The target is a caspase family protein from Methanothrix, possibly a single domain of it.

Target sequence: MIKNRYAILIASSTYQDSNLDCLVGPENDVDGLDEILKSLDYGKFSETHVLKNENRYSVLERIDEVFGKVSKDDLVLIYYSGHGKQDGNGKLYLTTKDTKINLLKSTSIPLDIIKIMIEPTFRSYASIS

Starting nanobody, numbered sequentially along the chain: EVQLVESGGGLVEAGGSLRLSCVASGLTNRLAVMAWFRQVPGQEREFVSHIILIDGTTYYADSVKGRFTISRDNAKNAMYLQMNELKPDDTAVYYCAASAILFHGFPSSSTYFFWGQGTQVTVSS

Computed backbone of the complex, before any changes:
């Protein structure tokens, strides 16, 4: 039985690197989904976190914070709209406002990092000081 | 972690039908999307279909549209692929896949975190 429902809705539409074209749709995509998730007909999401054109660290910190407080009985939806880029080995990266297209590993969010972050950890916020 | 177990593969004559099943276990409340891929030896995995778990929205590759139907049973954490009007070209290993992230747009195999071991489907002429 799902106790609580959390969503992290990420839109990256503006980019500091001129080699990454700005996009028109991502902010509307996340706003539309946010409205749907808040409706009573959709199961009453407890929290929705809308992140528009945030830096890499801000996105990662928010994901880490949410997963630090959820239990195995909670549902967490992560949604991304923006440039997804693959490197020569086929690894996928989520771009953020501060991504440099030639430095994807260090300036964007590798999908592999998110996979690590969704697994439960045996630490609490109270233990981090 | 999430484990995916496929079943329902087998040998079937052209024009026949088969139903594949995929049961998910573990941290399934982290999943946003489940999908079917297929692979012929020596080729890359080919997208077949996906289902978005929050609302049940489906998408199909053009090669299977109208013949295959993806569905789910949330109570059993299961996903199904009903395959009708099977052709020899549908012969492949079919893989269940899942991801914790929903991307806007068509997902490639690189967007999926979790994979099953595969089930063989063979369509004889």
């Amino acid at each position: 039985m799902i106790k609580n429902r959390y969503a992290i809705l990420i839109a990256s539409s503006t980019y500091q690197d001129s080699n990454l074209d700005c996009l028109v749709g991502p902010e509307n995509d996340v706003d539309g989904l946010d409205e749907i998730l808040k409706s009573l007909d959709y199961g009453k999401f407890s929290e929705t976190h809308v992140l528009k054109n945030e830096n890499r660290y801000s996105v990662l910190e928010r994901i880490d914070e949410v997963f630090g407080k959820v239990s195995k009985d909670d549902l967490v939806l992560i949604y991304y709209s923006g440039h997804g880029k693959q490197d020569g080995n086929g690894k996928l990266y989520l771009t953020t406002k501060d991504t440099k297209i030639n430095l994807l590993k260090s300036t964007s969010i590798p999908l592999d990092i998110i996979k690590i972050m969704i697994e439960p950890t045996f630490r609490s916020y109270a233990s981090i000081s | 972690e999430v484990q995916l177990v496929e079943s329902g593969g087998g040998l079937v004559e052209a024009g026949g039908s088969l139903r594949l099943s995929c049961v998910a276990s573990g941290l399934t409340n982290r999943l946003a999307v489940m999908a079917w891929f297929r692979q012929v030896p020596g080729q890359e995995r080919e997208f077949v279909s996906h289902i978005i778990l929050i609302d049940g929205t489906t998408y199909y590759a053009d090669s299977v549209k109208g013949r295959f139907t993806i569905s789910r049973d949330n109570a059993k954490n299961a996903m199904y692929l009903q395959m009708n009007e099977l052709k020899p070209d549908d012969t492949a290993v079919y893989y269940c896949a899942a991801s914790a992230i929903l991307f806007h747009g068509f997902p490639s195999s690189s967007t999926y975190f979790f994979w099953g071991q595969g089930t063989q489907v063979t369509v004889s002429s």

Every structure and every verdict on binding here is a computer prediction, not a measurement.

The first round makes two swaps in the binder's CDR3, I101V and S110A, and the result is predicted to bind better than the start. V101 keeps isoleucine's hydrophobic contacts with target I78 and L111 and adds target I114. A110 gives up serine's hydrogen bond to target Q86 but still rests against it. A snugger fit at 101 may help, though either swap could be responsible. This design becomes the reference, the best so far, on which further swaps are made.

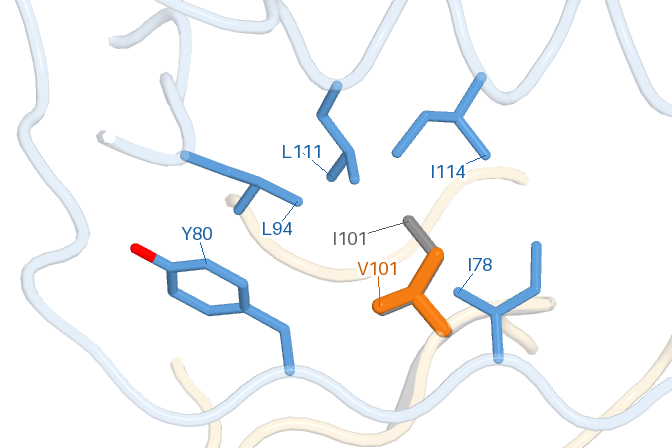
I101V among target I78, L111 and I114, with the old side chain in gray, the new one in orange and target residues in blue. Here and below, any dashes link polar atoms that lie close in one sampled model; some don't hold up in repeat predictions, and the text doesn't count them.

Round two combines V101G, L102S and A110N in CDR3, and the calculation strongly disfavors it. No reliable bound arrangement emerges. In the reference, binder L102 lies against target Y79 and pairs its backbone with target I78 and Y80, like an extra β-strand. Stripping hydrophobic side chains from 101 and 102, and adding glycine's flexibility, plausibly undermines that strand. The reference stands.

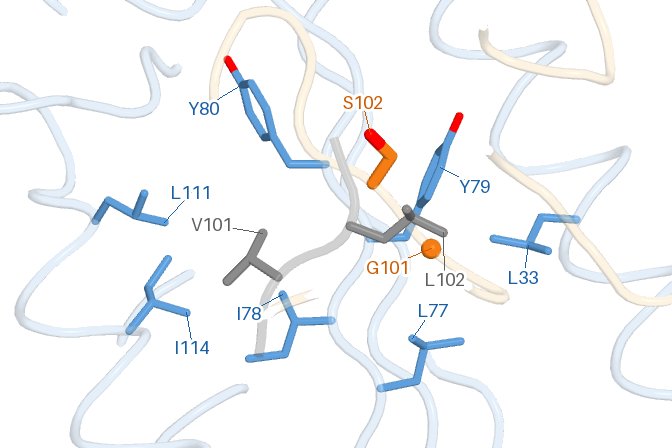
L102S and V101G beside target L77, I78, Y79 and Y80.

With R30K in CDR1 and H104Y in CDR3, predicted binding is far worse. The model cannot place this variant with confidence, and it is dropped. Binder R30 normally lies on target F67 and V76 and hydrogen-bonds to the backbone of target S71 and D74, a spread of bonds that lysine's single amino group may not match. Tyrosine may also be too large to replace binder H104 between target D29, Y79 and S81.

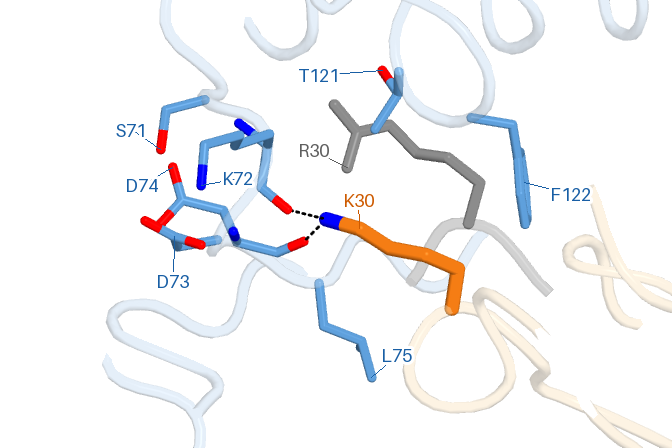
R30K near target S71, K72, D73 and D74.

Next comes A110Y alone in CDR3, which is predicted to bind worse. The tyrosine keeps alanine's contact with target Q86 and also reaches target G90. Extra contact is not automatically useful: this spot seems to suit a small side chain, perhaps because a ring is awkward to fit against the target's loop. A110 stays.

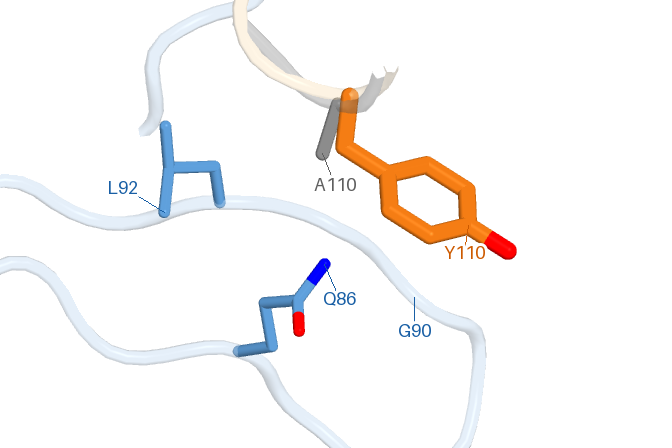
A110Y with target Q86, G90 and L92.

Round five brings R30L in CDR1 together with V101F and F114W in CDR3, a set heavily disfavored by the calculation. F101 extends to target Y80 and L94, but its neighbor F103 loses target L111. L30 forfeits arginine's hydrogen bonds and only grazes target I118, while W114 makes just faint contact where phenylalanine rested on target K115. Backbone bonds from binder E1 and N29 also disappear. The larger rings may shift the binder while CDR1 loses its anchor, and none of these swaps is kept.

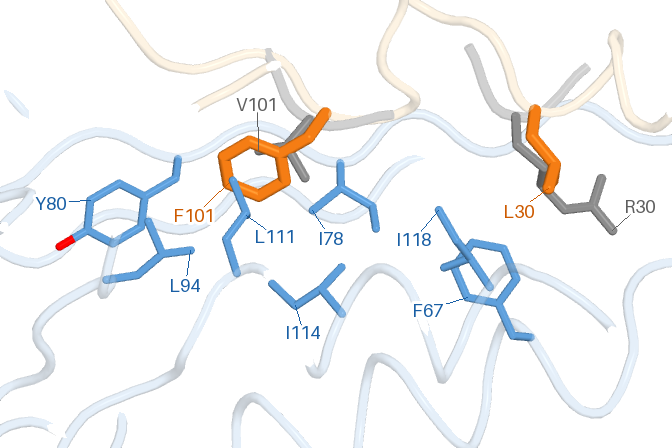
V101F and R30L with target F67, I78, Y80, L94 and I118.

The CDR1 pair N29I and A32F is predicted to bind much worse. Binder N29 hydrogen-bonds to the backbone of target K72 and D73 and pairs its own backbone with target V76, whereas I29 only touches target I2. F32 gains contact with target L75, V76 and L77, yet binder R30 slips off target F67 and V76. The new hydrophobic contact apparently cannot make up for a dislodged CDR1, so the reference is unchanged.

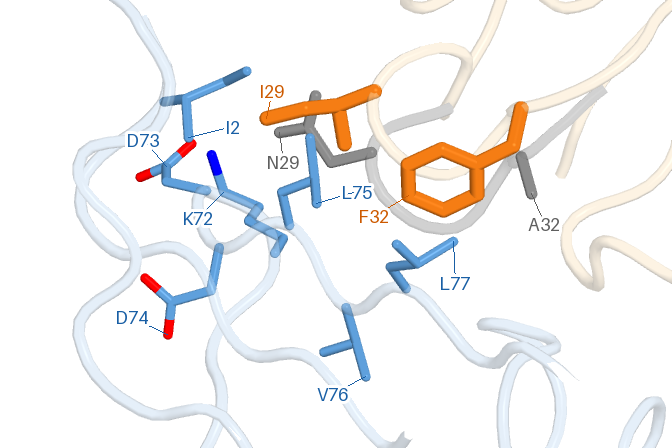
N29I and A32F near target I2, K72, D73, V76 and L77.

In round seven, the single CDR3 swap L102R makes predicted binding far worse. No dependable complex is found. Leucine sits against target Y79, close to the hydrophobic L33 and L77, and burying a charge there would probably be costly enough to disrupt the strand pairing. Leucine is retained.

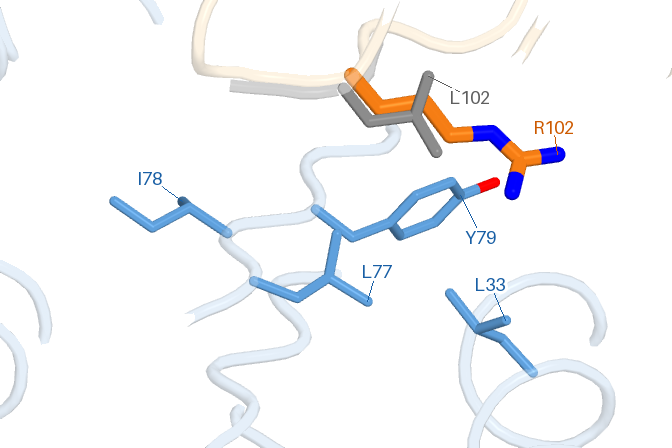
L102R facing target L33, L77, I78 and Y79.

A100W, also in CDR3, is disfavored by the calculation. Alanine touches only target I118, and tryptophan adds target K115 and E119. The cost shows up in CDR1, where binder N29 and R30 both lose target V76 and R30 loses its bond to target D74. The large ring seems to wedge that loop away, and the swap is discarded.

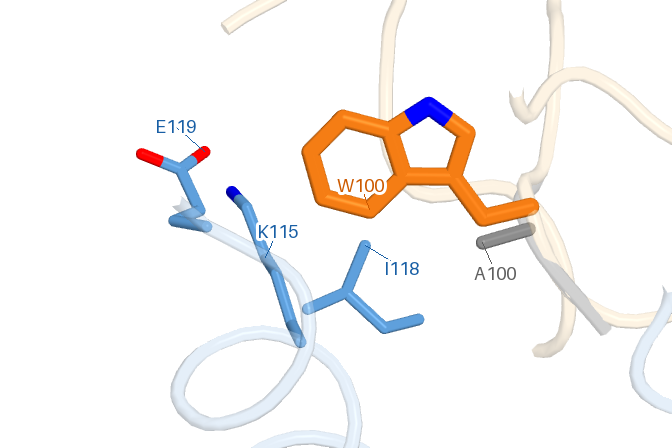
A100W against target K115, I118 and E119.

Round nine pairs I54T in CDR2 with A110V in CDR3 and is predicted to bind worse. T54 leaves target F45, which isoleucine touched, for target L75 and L77, while V110 adds target L92 to its contact with Q86. A polar hydroxyl among leucines may be unwelcome, and so may more bulk at 110. The two effects cannot be separated, and neither swap carries forward.

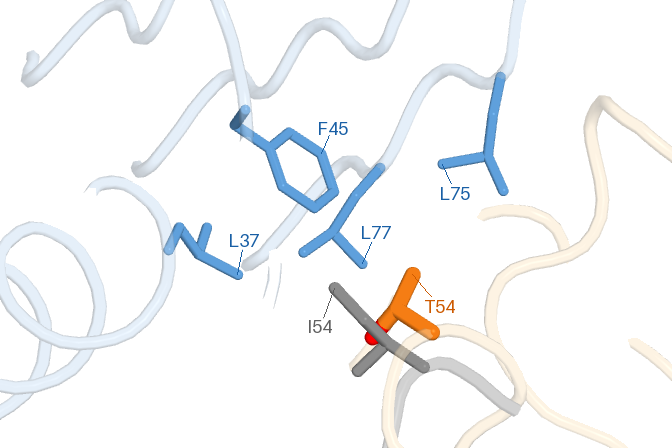
I54T near target L37, F45, L75 and L77.

Predicted binding is also worse with L27M in CDR1 and L102M in CDR3. M27 holds on to target K72 and P120 but loses E119. M102 preserves the strand pairing and adds target L77, while binder N29 trades its backbone bond with target V76 for a bond to D74. These modest shifts give no clear explanation, although methionine's flexibility may carry a cost. Both leucines remain.

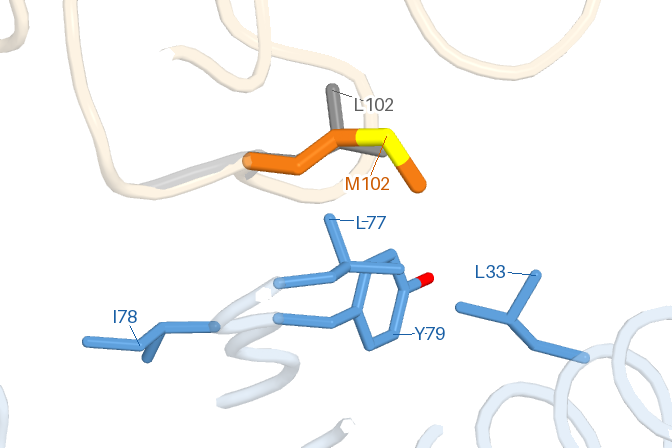
L102M beside target L33, L77, I78 and Y79.

Round eleven introduces V101T and F103K in CDR3, and the calculation goes strongly against it. The variant has no trustworthy docked structure. In the reference, binder F103 fills a hydrophobic patch formed by target Y80, L92, L94 and L111, next to the one V101 occupies. Putting a charge and a hydroxyl into this greasy surface likely explains the result, and the pair is rejected.

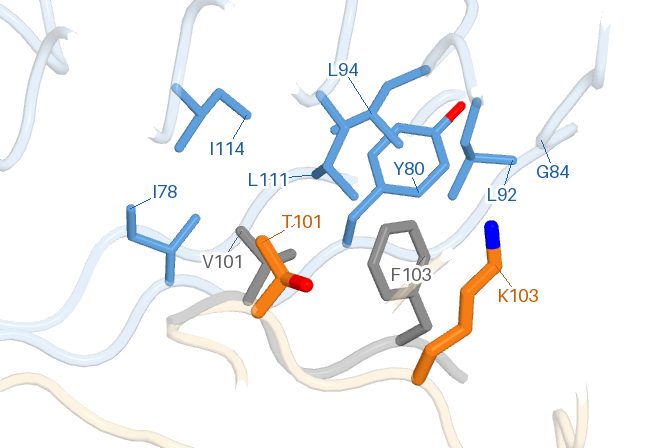
F103K and V101T, laid onto the earlier design's pose, with target I78, Y80, L92, L94 and L111.

Shrinking two CDR3 residues, with L102A and F113G, gives a design predicted to bind worse. A102 still pairs with the target strand and touches target Y79. G113 makes a backbone hydrogen bond to target K115, and binder R30 reaches target I118, but phenylalanine's side-chain contacts with target L111, I114, K115 and I118 are gone. Uncovering that helix is the likelier cause, and the reference holds.

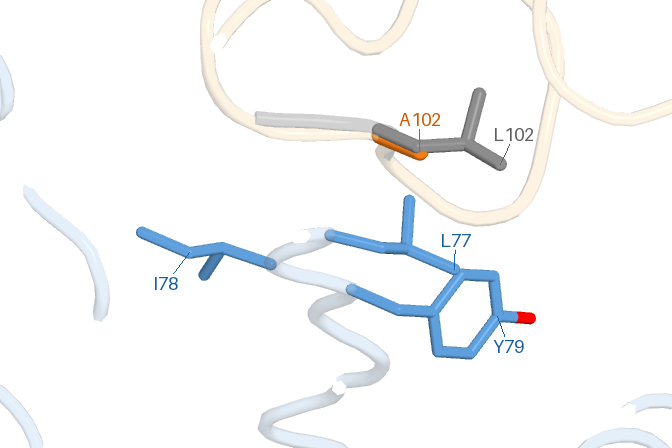
L102A next to target L77, I78 and Y79.

Round thirteen tries F113L alone in CDR3, and it is favored by the calculation. Leucine still covers target L111, I114 and K115, and its backbone hydrogen-bonds to K115. It gives up target I118, which binder R30 now contacts. Leucine appears small enough to let its surroundings settle, as glycine did, while still covering the helix. This design is the new reference.

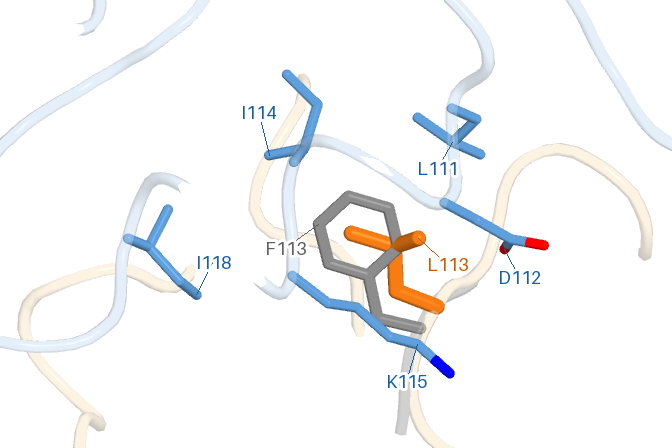
F113L against target L111, I114, K115 and I118.

The CDR3 swaps L102Y and T111V leave predicted binding about the same. Y102 keeps the strand pairing and the contact with target Y79, and binder V111 touches target L92 just as threonine did. Nearby, binder F103 exchanges target L111 for G84, and binder H104 loses a hydrogen bond to target D29. Position 102 evidently has room for an uncharged ring, but with no gain the reference stays.

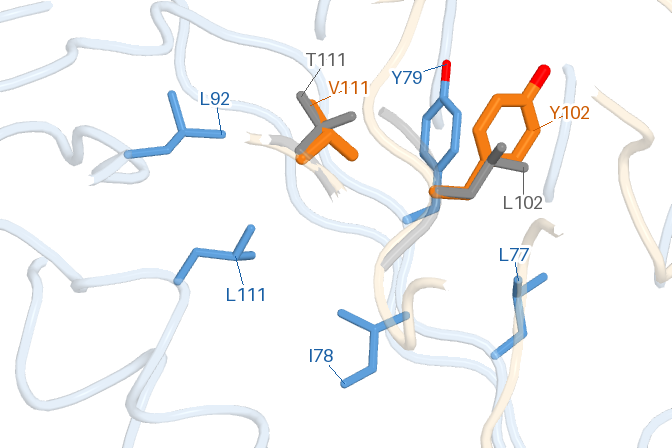
L102Y and T111V with target L77, I78, Y79 and L92.

R30L in CDR1, now joined by F103Y in CDR3, is predicted to bind far worse. L30 touches target V76 and I118 but loses F67 and the hydrogen bonds to the target's backbone. Y103 gains a bond to the backbone of target G84 while leaving target L92 and L111, as though the hydroxyl draws the ring out of its patch. Either loss could matter, and both swaps are set aside.

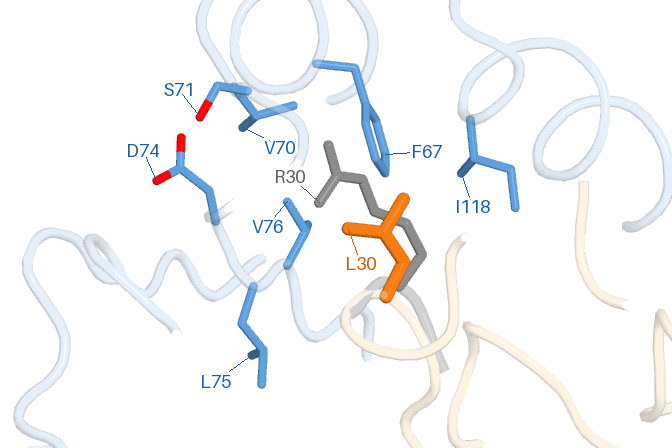
R30L among target F67, S71, D74, V76 and I118.

Round sixteen, A100S with L113W in CDR3, is sharply disfavored by the calculation. S100 only brushes target I118, where alanine made firm contact. W113 reaches that residue, but the backbone bond to target K115 is lost, as are binder R30's contact with target I118 and binder E1's bond to target E119. This fits the idea that a large ring crowds position 113, though serine may contribute. The reference is kept.

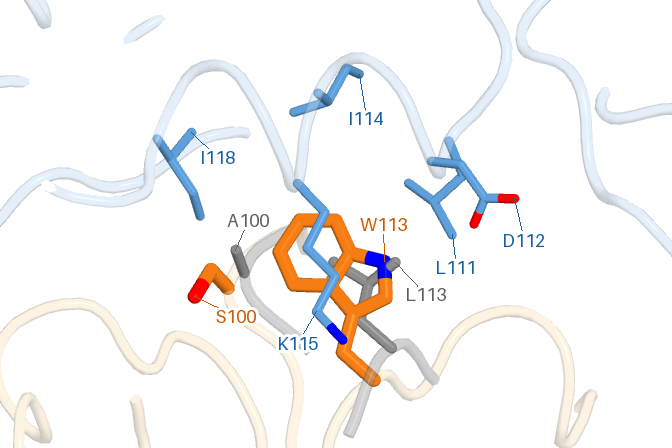
L113W and A100S near target L111, I114, K115 and I118.

The CDR3 trio S99A, H104D and G105D is predicted to bind better. Positions 99 and 105 make no lasting contact with the target before or after. D104 keeps the hydrogen bond to target Y79 but loses histidine's other contacts, including the backbone pairing with target Y80, and brings a negative charge close to target D29. Binder L102 gains target L77, while binder A100 loses target I118. These contacts do not explain the gain, which might instead come from the loop's own shape. All three swaps enter the reference.

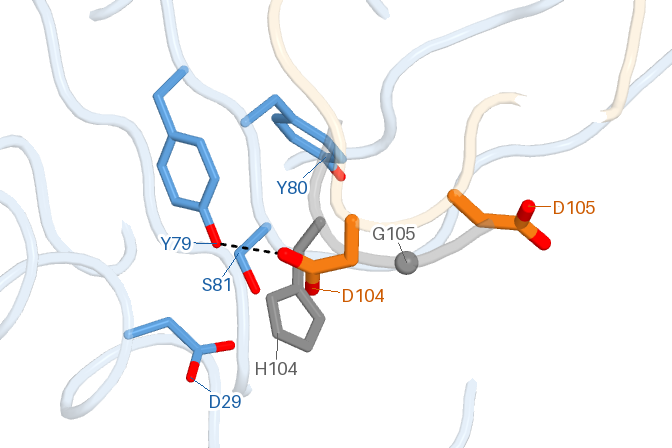
H104D and G105D near target D29, Y79, Y80 and S81.

Round eighteen combines D55A in CDR2 with V101S and L102S in CDR3, and predicted binding is far worse. The model finds no convincing way to dock it. Binder D55 has no steady contact to lose, so suspicion falls on the serines, which remove hydrophobic cover from target L77, I78, Y79, L111 and I114. The variant is dropped.

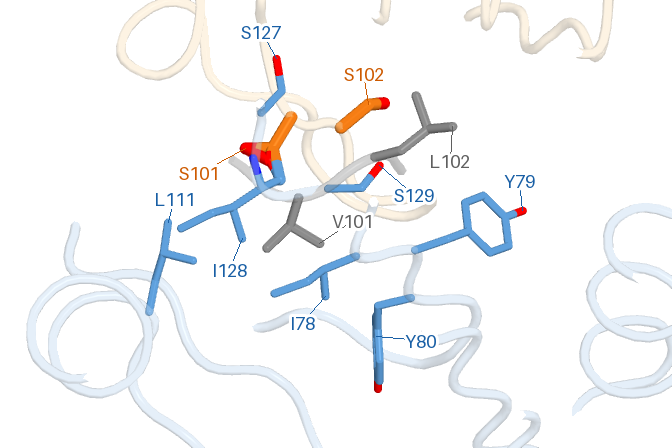
V101S and L102S beside target I78, Y79, Y80 and L111.

The best design overall is the one from round seventeen, carrying S99A, I101V, H104D, G105D, S110A and F113L. Its interface is modelled with confidence, and it is predicted to bind far better than the start.

Final sequence: EVQLVESGGGLVEAGGSLRLSCVASGLTNRLAVMAWFRQVPGQEREFVSHIILIDGTTYYADSVKGRFTISRDNAKNAMYLQMNELKPDDTAVYYCAAAAVLFDDFPSSATYLFWGQGTQVTVSS

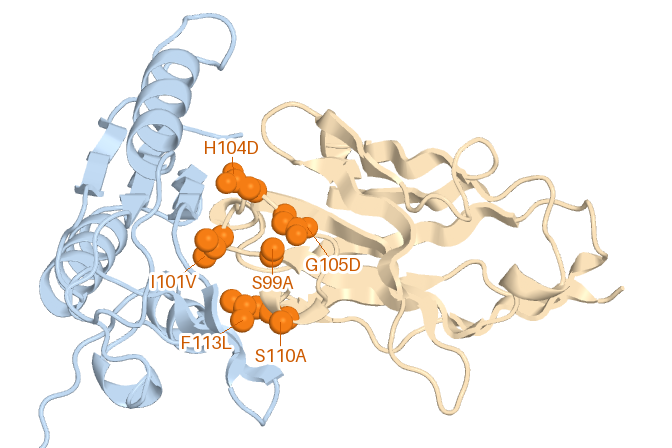
The whole final complex, with the target in pale blue, the binder in pale orange and the side chains that differ from the start as orange spheres.

For this target, the predictions favor a CDR3 that pairs its backbone with target I78 and Y80 and covers the hydrophobic surface alongside. That means a compact hydrophobic residue such as valine at binder 101, leucine or possibly tyrosine at 102, and phenylalanine at 103. Leucine at binder 113 suits the target's L111–K115 helix, and alanine suits positions 100 and 110. In CDR1, the predictions favor keeping N29 and R30, which hydrogen-bond to the target's backbone between S71 and V76. Aspartate at binder 104 is accepted, though its own contribution is unknown.

The clearest things to avoid, each tested alone, are arginine at binder 102 and large rings at 100 or 110. Combined swaps also warn against polar residues at 101 to 103, glycine or tryptophan at 113, and replacing N29 or R30. Added contact is often disfavored when it comes at the expense of the CDR1 hydrogen bonds.